Client: My minibinder covers a largely helical surface, bordered by strands and loops, on a DUF5655 domain-containing protein from Chryseobacterium.

The target is: MKTTLQYQDRLHYAEVYASDILELKNIFLQQLNLNKINKNFGIPFLLVRKGNKIMAFASLIINQENQIDFEIHGKFDLRINEREDFMSKAKDYCIRNTSDNFRNPDELQYNIQRMVDWLNN

The starting binder is: MSLKELVELTREAENLVVNAVRGKKRPIAELVGILSKIIDNTKPRNQPRANETIKSILQVAFKSPEIPVSRRVEIVKELFSELIKVVKA

The predicted pose of the binder on its target:
């Protein structure tokens, strides 16, 4: 069975850059109907665009067992298979990245606290 | 970490933020780590002021798109000069 490939320029995966952060903050706040971000904003590390629109982003978080995990935010017009593909890409990114935010739960927790403090206001 | 190393790290952070304002693509996770490390190695009595200075840097650099790039760079450099004084205090 031959599947139809989507053009790469329909969905684009990218690392999260400093210049993206204000847009990601707004996506998070709007999605949750909040005025301030909280620890679940996390440390964003991967996003997906359709055209120029950010559809979703993945953030490192500390789960209830004090372990490193990630959450997906956004998901505007993403279909089930697109969301599953993004999840797979985020998992792969975490597996490949050996920096302290991805491997050291105490370091990540501290950096999340700092990120929340810095972006609220 | 020695004071000399902390100053050098702070100057590295300035370069990263200025280049990001000018459009260079740099992962935010790396920047957060460096800025957090600067605060961690600042004397405890000065950490609140270092943190507030860093908040101001990030506000100007990435949360003030209405300010022209060249002006944001000027202000960020001034704020990093203040941060250097704080880490040396």
């Amino acid at each position: 069975m031959k599947t139809t490939l989507q053009y790469q320029d329909r969905l684009h995966y990218a690392e999260v850059y400093a210049s993206d952060i204000l847009e990601l903050k707004n996506i998070f706040l709007q999605q949750l109907n909040l005025n301030k971000i909280n620890k679940n904003f996390g440390i964003p590390f991967l996003l997906v665009r359709k055209g120029n629109k950010i559809m979703a982003f993945a953030s490192l978080i500390i789960n209830q067992e004090n372990q490193i995990d990630f959450e997906i935010h956004g998901k505007f017009d993403l279909r089930i298979n697109e969301r599953e593909d993004f999840m797979s890409k985020a998992k792969d990114y975490c597996i490949r990245n050996t920096s302290d935010n991805f491997r050291n739960p105490d370091e990540l927790q501290y950096n999340i606290q700092r990120m929340v403090d810095w972006l609220n206001n | 970490m020695s004071l000399k190393e902390l100053v050098e790290l702070t100057r590295e952070a300035e370069n990263l933020v200025v280049n990001a304002v000018r459009g260079k693509k740099r992962p935010i996770a790396e920047l957060v780590g460096i800025l957090s490390k600067i605060i961690d190695n600042t004397k405890p009595r000065n950490q609140p002021r270092a943190n507030e200075t860093i908040k101001s840097i990030l506000q100007v650099a990435f949360k003030s798109p209405e300010i022209p790039v060249s002006r944001r760079v000027e202000i960020v450099k001034e704020l990093f000069s203040e941060l250097i004084k704080v880490v040396k205090a």

Consultant: Binder helices 2 and 3 lie against target N111, R114, D117 and W118, while the start of helix 2 and its preceding loop meet target V16, Y17 and A18. Every structure and binding outcome here is computed rather than measured.

Client: What about N51->F + K55->H? Binder N51 hydrogen-bonds to target D117 and W118, while K55 salt-bridges to the first and rests on the second.

Consultant: Predicted affinity falls sharply from the start. Both new rings touch target W118, but the polar bonds disappear, and binder L35 and I39 lose contact with W118. The rings may crowd this patch.

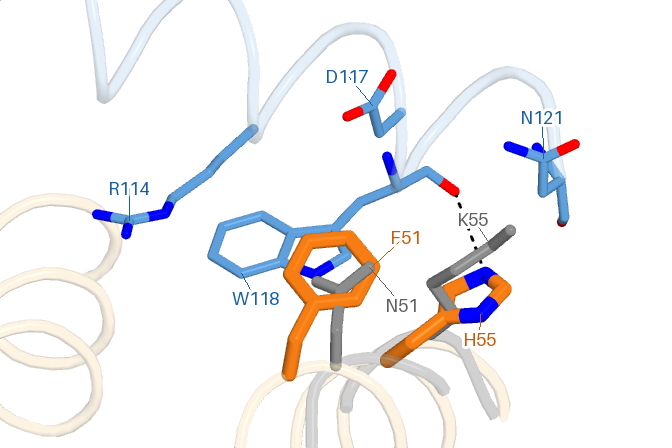
N51->F + K55->H near target R114, D117, W118 and N121, with old side chains gray, new ones orange and target residues blue. Here and below, any dashes link polar atoms that lie close in one sampled model; only those that persist from model to model count as bonds in the text.

Client: And L35->W + S36->W? Binder L35 leans on target W118, and S36 hydrogen-bonds to target N111 and R114.

Consultant: This variant underperforms badly in silico. Binder W35 finds no stable contact, while W36 trades hydrogen bonds for packing, and V32 loses target M115 and W118. There is probably too little room for both tryptophans.

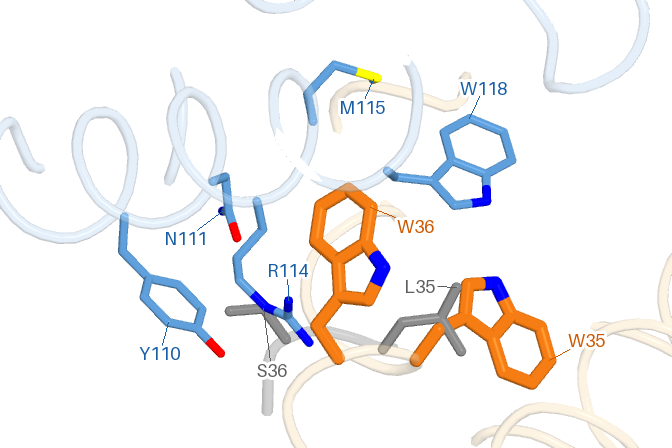
L35->W + S36->W beside target N111, R114, M115 and W118.

Client: How does R26->K + L35->G fare? Binder R26 only grazes target V16, Y17 and A18, and L35 contacts target W118.

Consultant: Predicted affinity falls. Binder K26 gains a backbone hydrogen bond to target A18, but G35 hardly reaches target W118. Glycine removes packing surface and may loosen the helix.

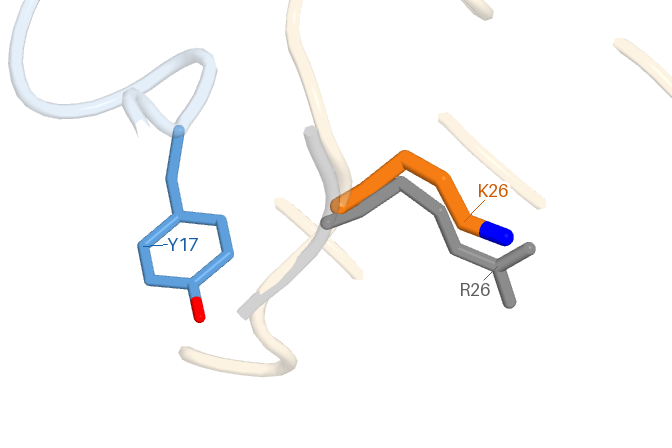
R26->K beside target Y17.

Client: What of L31->P + D40->S? Binder L31 brushes target A18, while D40 touches target Y110 and salt-bridges to R114.

Consultant: It underperforms by a wide margin in silico. The salt bridge goes, and binder P31 has no lasting contact. The lost charge pair or a proline distorting the helix could be responsible.

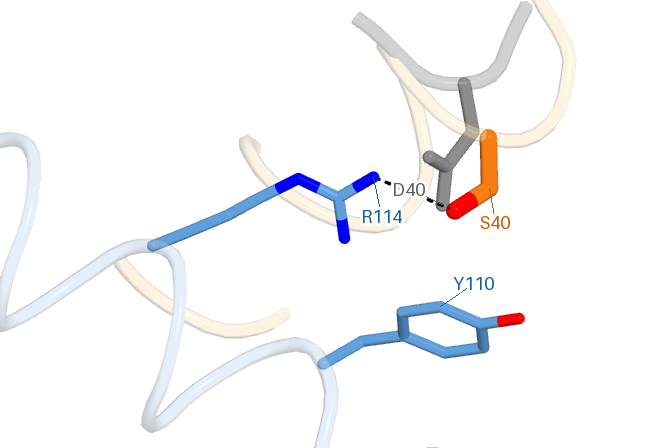
D40->S with target Y110 and R114.

Client: And I54->M + F62->Y, where the old residues touch target W118 and A18, respectively?

Consultant: Predicted affinity is about unchanged, so the start remains the running best. Each replacement keeps its partner, suggesting some tolerance, although binder S36 loses its hydrogen bonds to target R114.

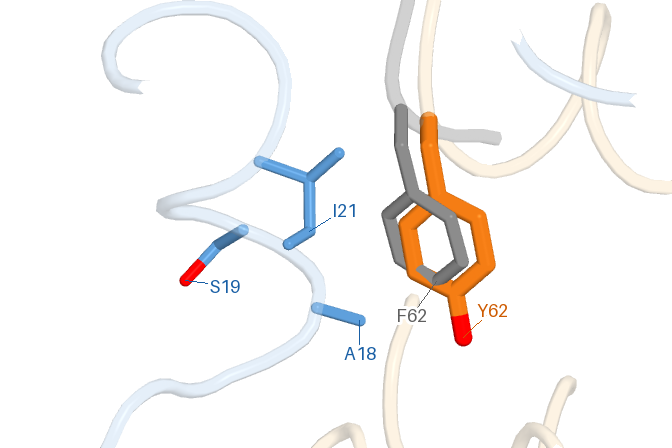
F62->Y near target A18, S19 and I21.

Client: What about L31->W + S36->L? Binder L31 skims target A18, and S36 bonds to target N111 and R114.

Consultant: Predicted affinity falls steeply. Binder W31 adds no real contact, L36 packs without hydrogen bonding, and N51 and K55 lose their polar links to target D117. Position 36 may need a small polar residue, though no variant isolates it.

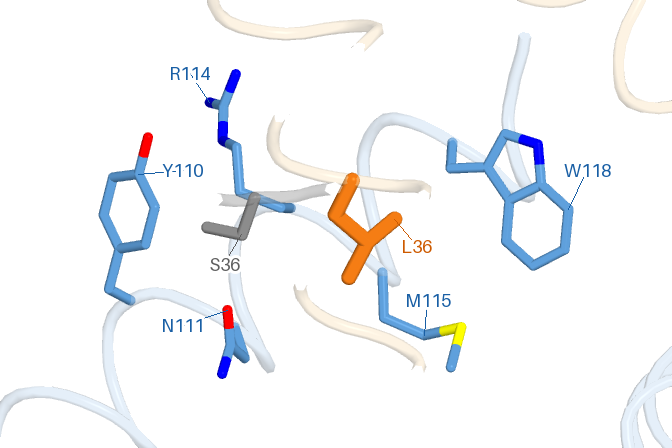
S36->L among target N111, R114 and W118.

Client: And R26->K + V32->L? Binder R26 lightly touches target V16 through A18, while V32 nestles against target N111, M115 and W118.

Consultant: This pair heavily underperforms in silico. Binder K26 stays peripheral, and L32 loses target N111. Leucine may fit poorly, but such modest contact changes hardly explain the drop.

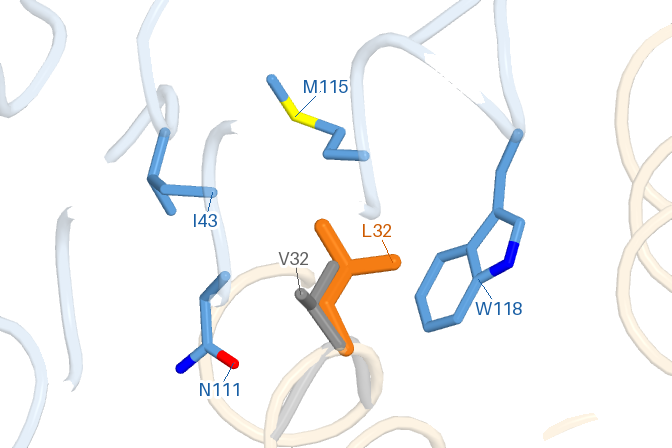
V32->L amid target I43, N111, M115 and W118.

Client: How about R26->L + L58->I? Binder R26 has only those glancing contacts, and L58 rests on target W118.

Consultant: Predicted affinity rises, making this the running best. Binder L26 lies against target A18 with a backbone-to-backbone hydrogen bond, and I58 keeps target W118. Binder P27 and I28 also gain target Y17, so the loop may sit better, though either mutation could contribute.

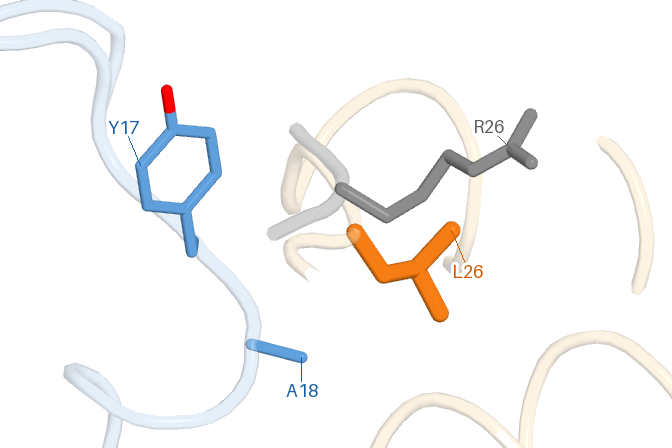
R26->L beside target Y17 and A18.

Client: On that background, what does I28->V + K55->S do? Binder I28 touches target V16, Y17, I21 and P44. Binder K55 contacts target W118 and N121 and salt-bridges to D117.

Consultant: It outperforms the running best in silico and replaces it. Binder V28 gives up target P44 but retains a backbone bond to V16, while binder S55 hydrogen-bonds to target N121. Binder K63 gains bonds to the backbone of target W118 and N121. Smaller side chains may let the helices settle, offsetting the lost salt bridge.

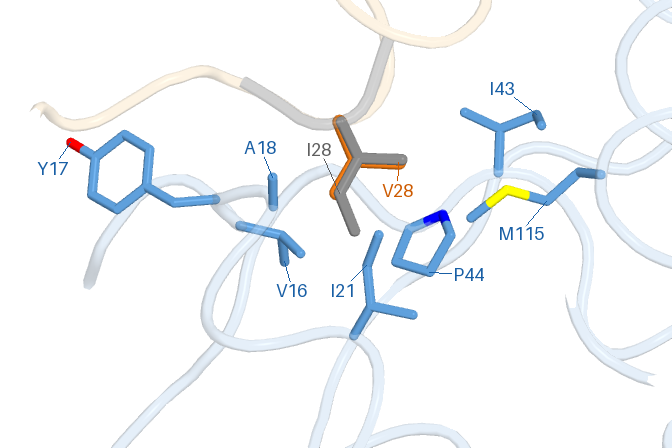
I28->V with target V16, Y17, I21 and P44.

Client: And V28->M + I39->V? Binder V28 sits against target V16, Y17 and I21, and binder I39 against target R114.

Consultant: Predicted affinity holds roughly level, and neither mutation is kept. Binder M28 reaches target P44 and M115 but leaves Y17, while binder V39 keeps its partner. Gains and losses plausibly cancel.

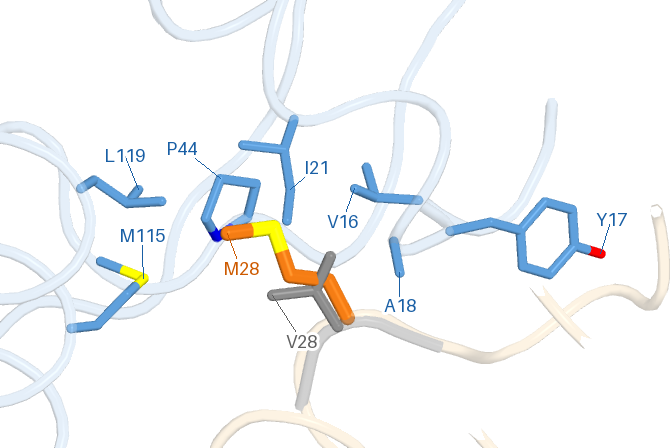
V28->M near target V16, I21, P44 and M115.

Client: What about L31->W + P65->F? Binder L31 grazes target A18 and I21, and P65 meets target L22.

Consultant: There is a large fall in predicted affinity. Binder W31 reaches target A18 and W118, and F65 retains target L22, but binder V32 loses target W118. The tryptophan may displace useful packing, or the loop may need its proline.

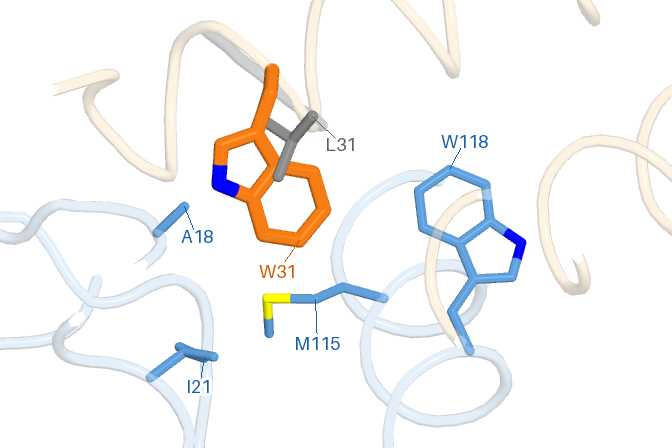
L31->W facing target A18, I21, M115 and W118.

Client: And L31->R + S55->Y? Binder L31 has the same faint contacts, and S55 hydrogen-bonds to target N121.

Consultant: The variant greatly underperforms in silico. Binder R31 has no steady partner. Binder Y55 lies on target W118 and N121, but L26 loses its backbone bond and V28 loses packing against target V16 and I21. The added bulk may shift the binder.

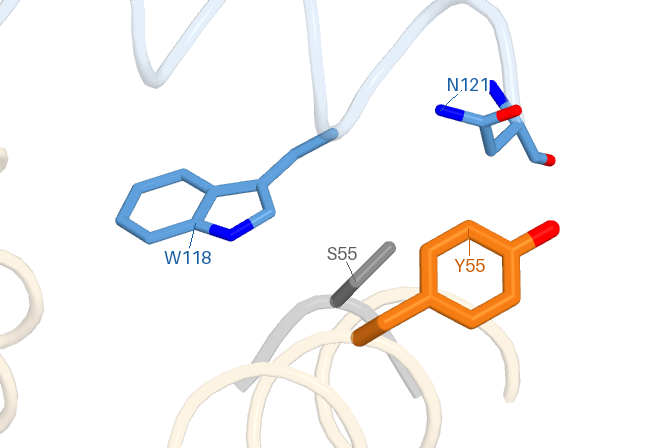
S55->Y beside target W118 and N121.

Client: How does L26->Y + L35->E compare? Binder L26 bonds to the backbone of target A18, and L35 touches target W118.

Consultant: Predicted affinity falls far below the running best. Both contacts persist, although binder P27 loses target Y17 and V32 loses target I43. Placing a charged glutamate against a largely nonpolar ring may be costly.

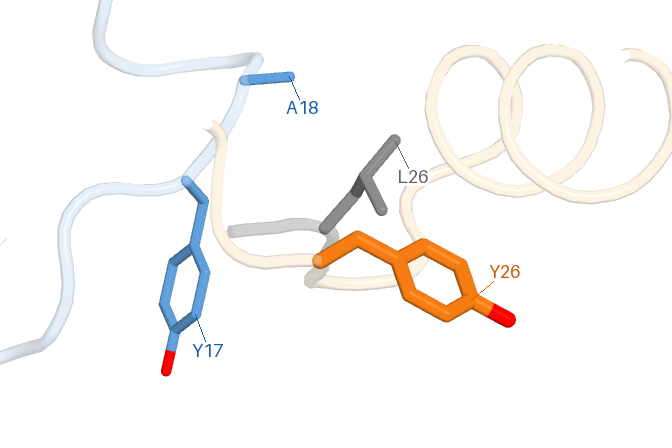
L26->Y near target Y17 and A18.

Client: What of K25->I + S55->H? Binder K25 rests on target Y17, and S55 bonds to target N121.

Consultant: In silico, it underperforms severely. Binder I25 keeps its partner, while H55 switches to target W118, and binder K63 also loses its bond to target N121. A ring at 55 again accompanies a loss, suggesting limited room.

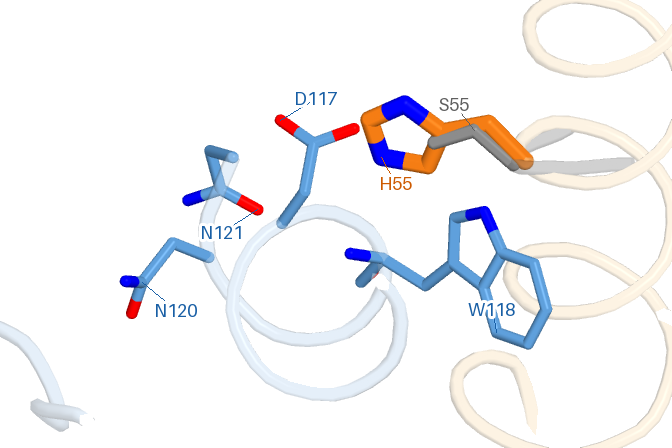
S55->H with target D117, W118, N120 and N121.

Client: And A29->P + K63->L? The backbone of binder A29 bonds to target N101. Binder K63 bonds to the backbone of target W118, L119 and N121, and lies near target K25.

Consultant: Predicted affinity rises, and both mutations carry forward. Binder P29 keeps that backbone bond and adds packing against target I43, F45 and F102. Binder L63 meets target L22 and L119. Proline is often tolerated at a helix's start, and leucine removes a like-charge pairing, so both plausibly help.

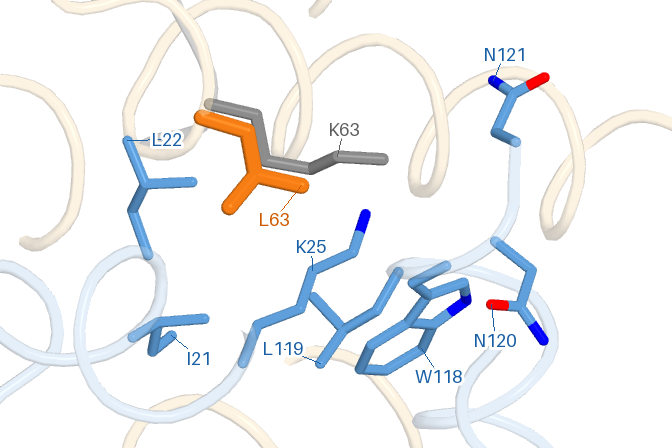
K63->L near target L22, K25, W118 and L119.

Client: What about G33->S + S56->D? Binder G33 scarcely touches target N101, and S56 has no stable contact.

Consultant: It roughly ties in silico, so the running best stands. Binder S33 hydrogen-bonds to target N101, and D56 brushes target N121. The new bond may merely replace one with water.

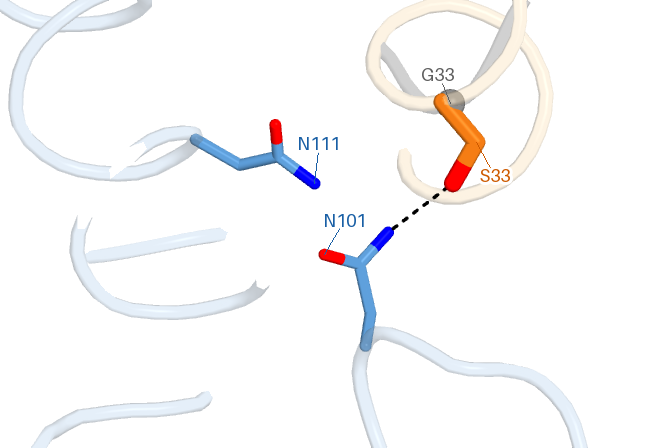
G33->S beside target N101 and N111.

Client: Which design is best overall?

Consultant: The one carrying R26->L + I28->V + A29->P + K55->S + L58->I + K63->L. It far outperforms the start in silico, and its interface is confidently modelled.

Its sequence is: MSLKELVELTREAENLVVNAVRGKKLPVPELVGILSKIIDNTKPRNQPRANETISSIIQVAFLSPEIPVSRRVEIVKELFSELIKVVKA

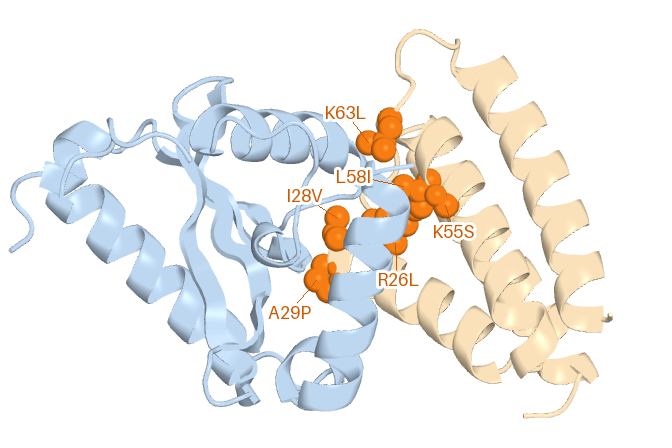
The whole final complex, with the target pale blue, the binder pale orange and side chains that differ from the start as orange spheres.

Client: So what does this target want from a binder?

Consultant: The predictions favor aliphatic side chains at binder 32, 35, 54 and 58 around target W118, with binder N51 hydrogen-bonding to it and a small serine at 55. Binder S36 and D40 supply polar partners for target N111 and R114. On one flank, binder L26 and V28 pair their backbones with target A18 and V16, and binder P29 covers a hydrophobic patch. On the other, nonpolar binder L63 suits target L22 and L119.

Because the mutations come in pairs, individual preferences remain inferences. Still, the predictions favor keeping binder L31 and V32, and avoiding rings at 51 and 55, bulk at 36, glycine, glutamate or tryptophan at 35, and positive charge near target K25.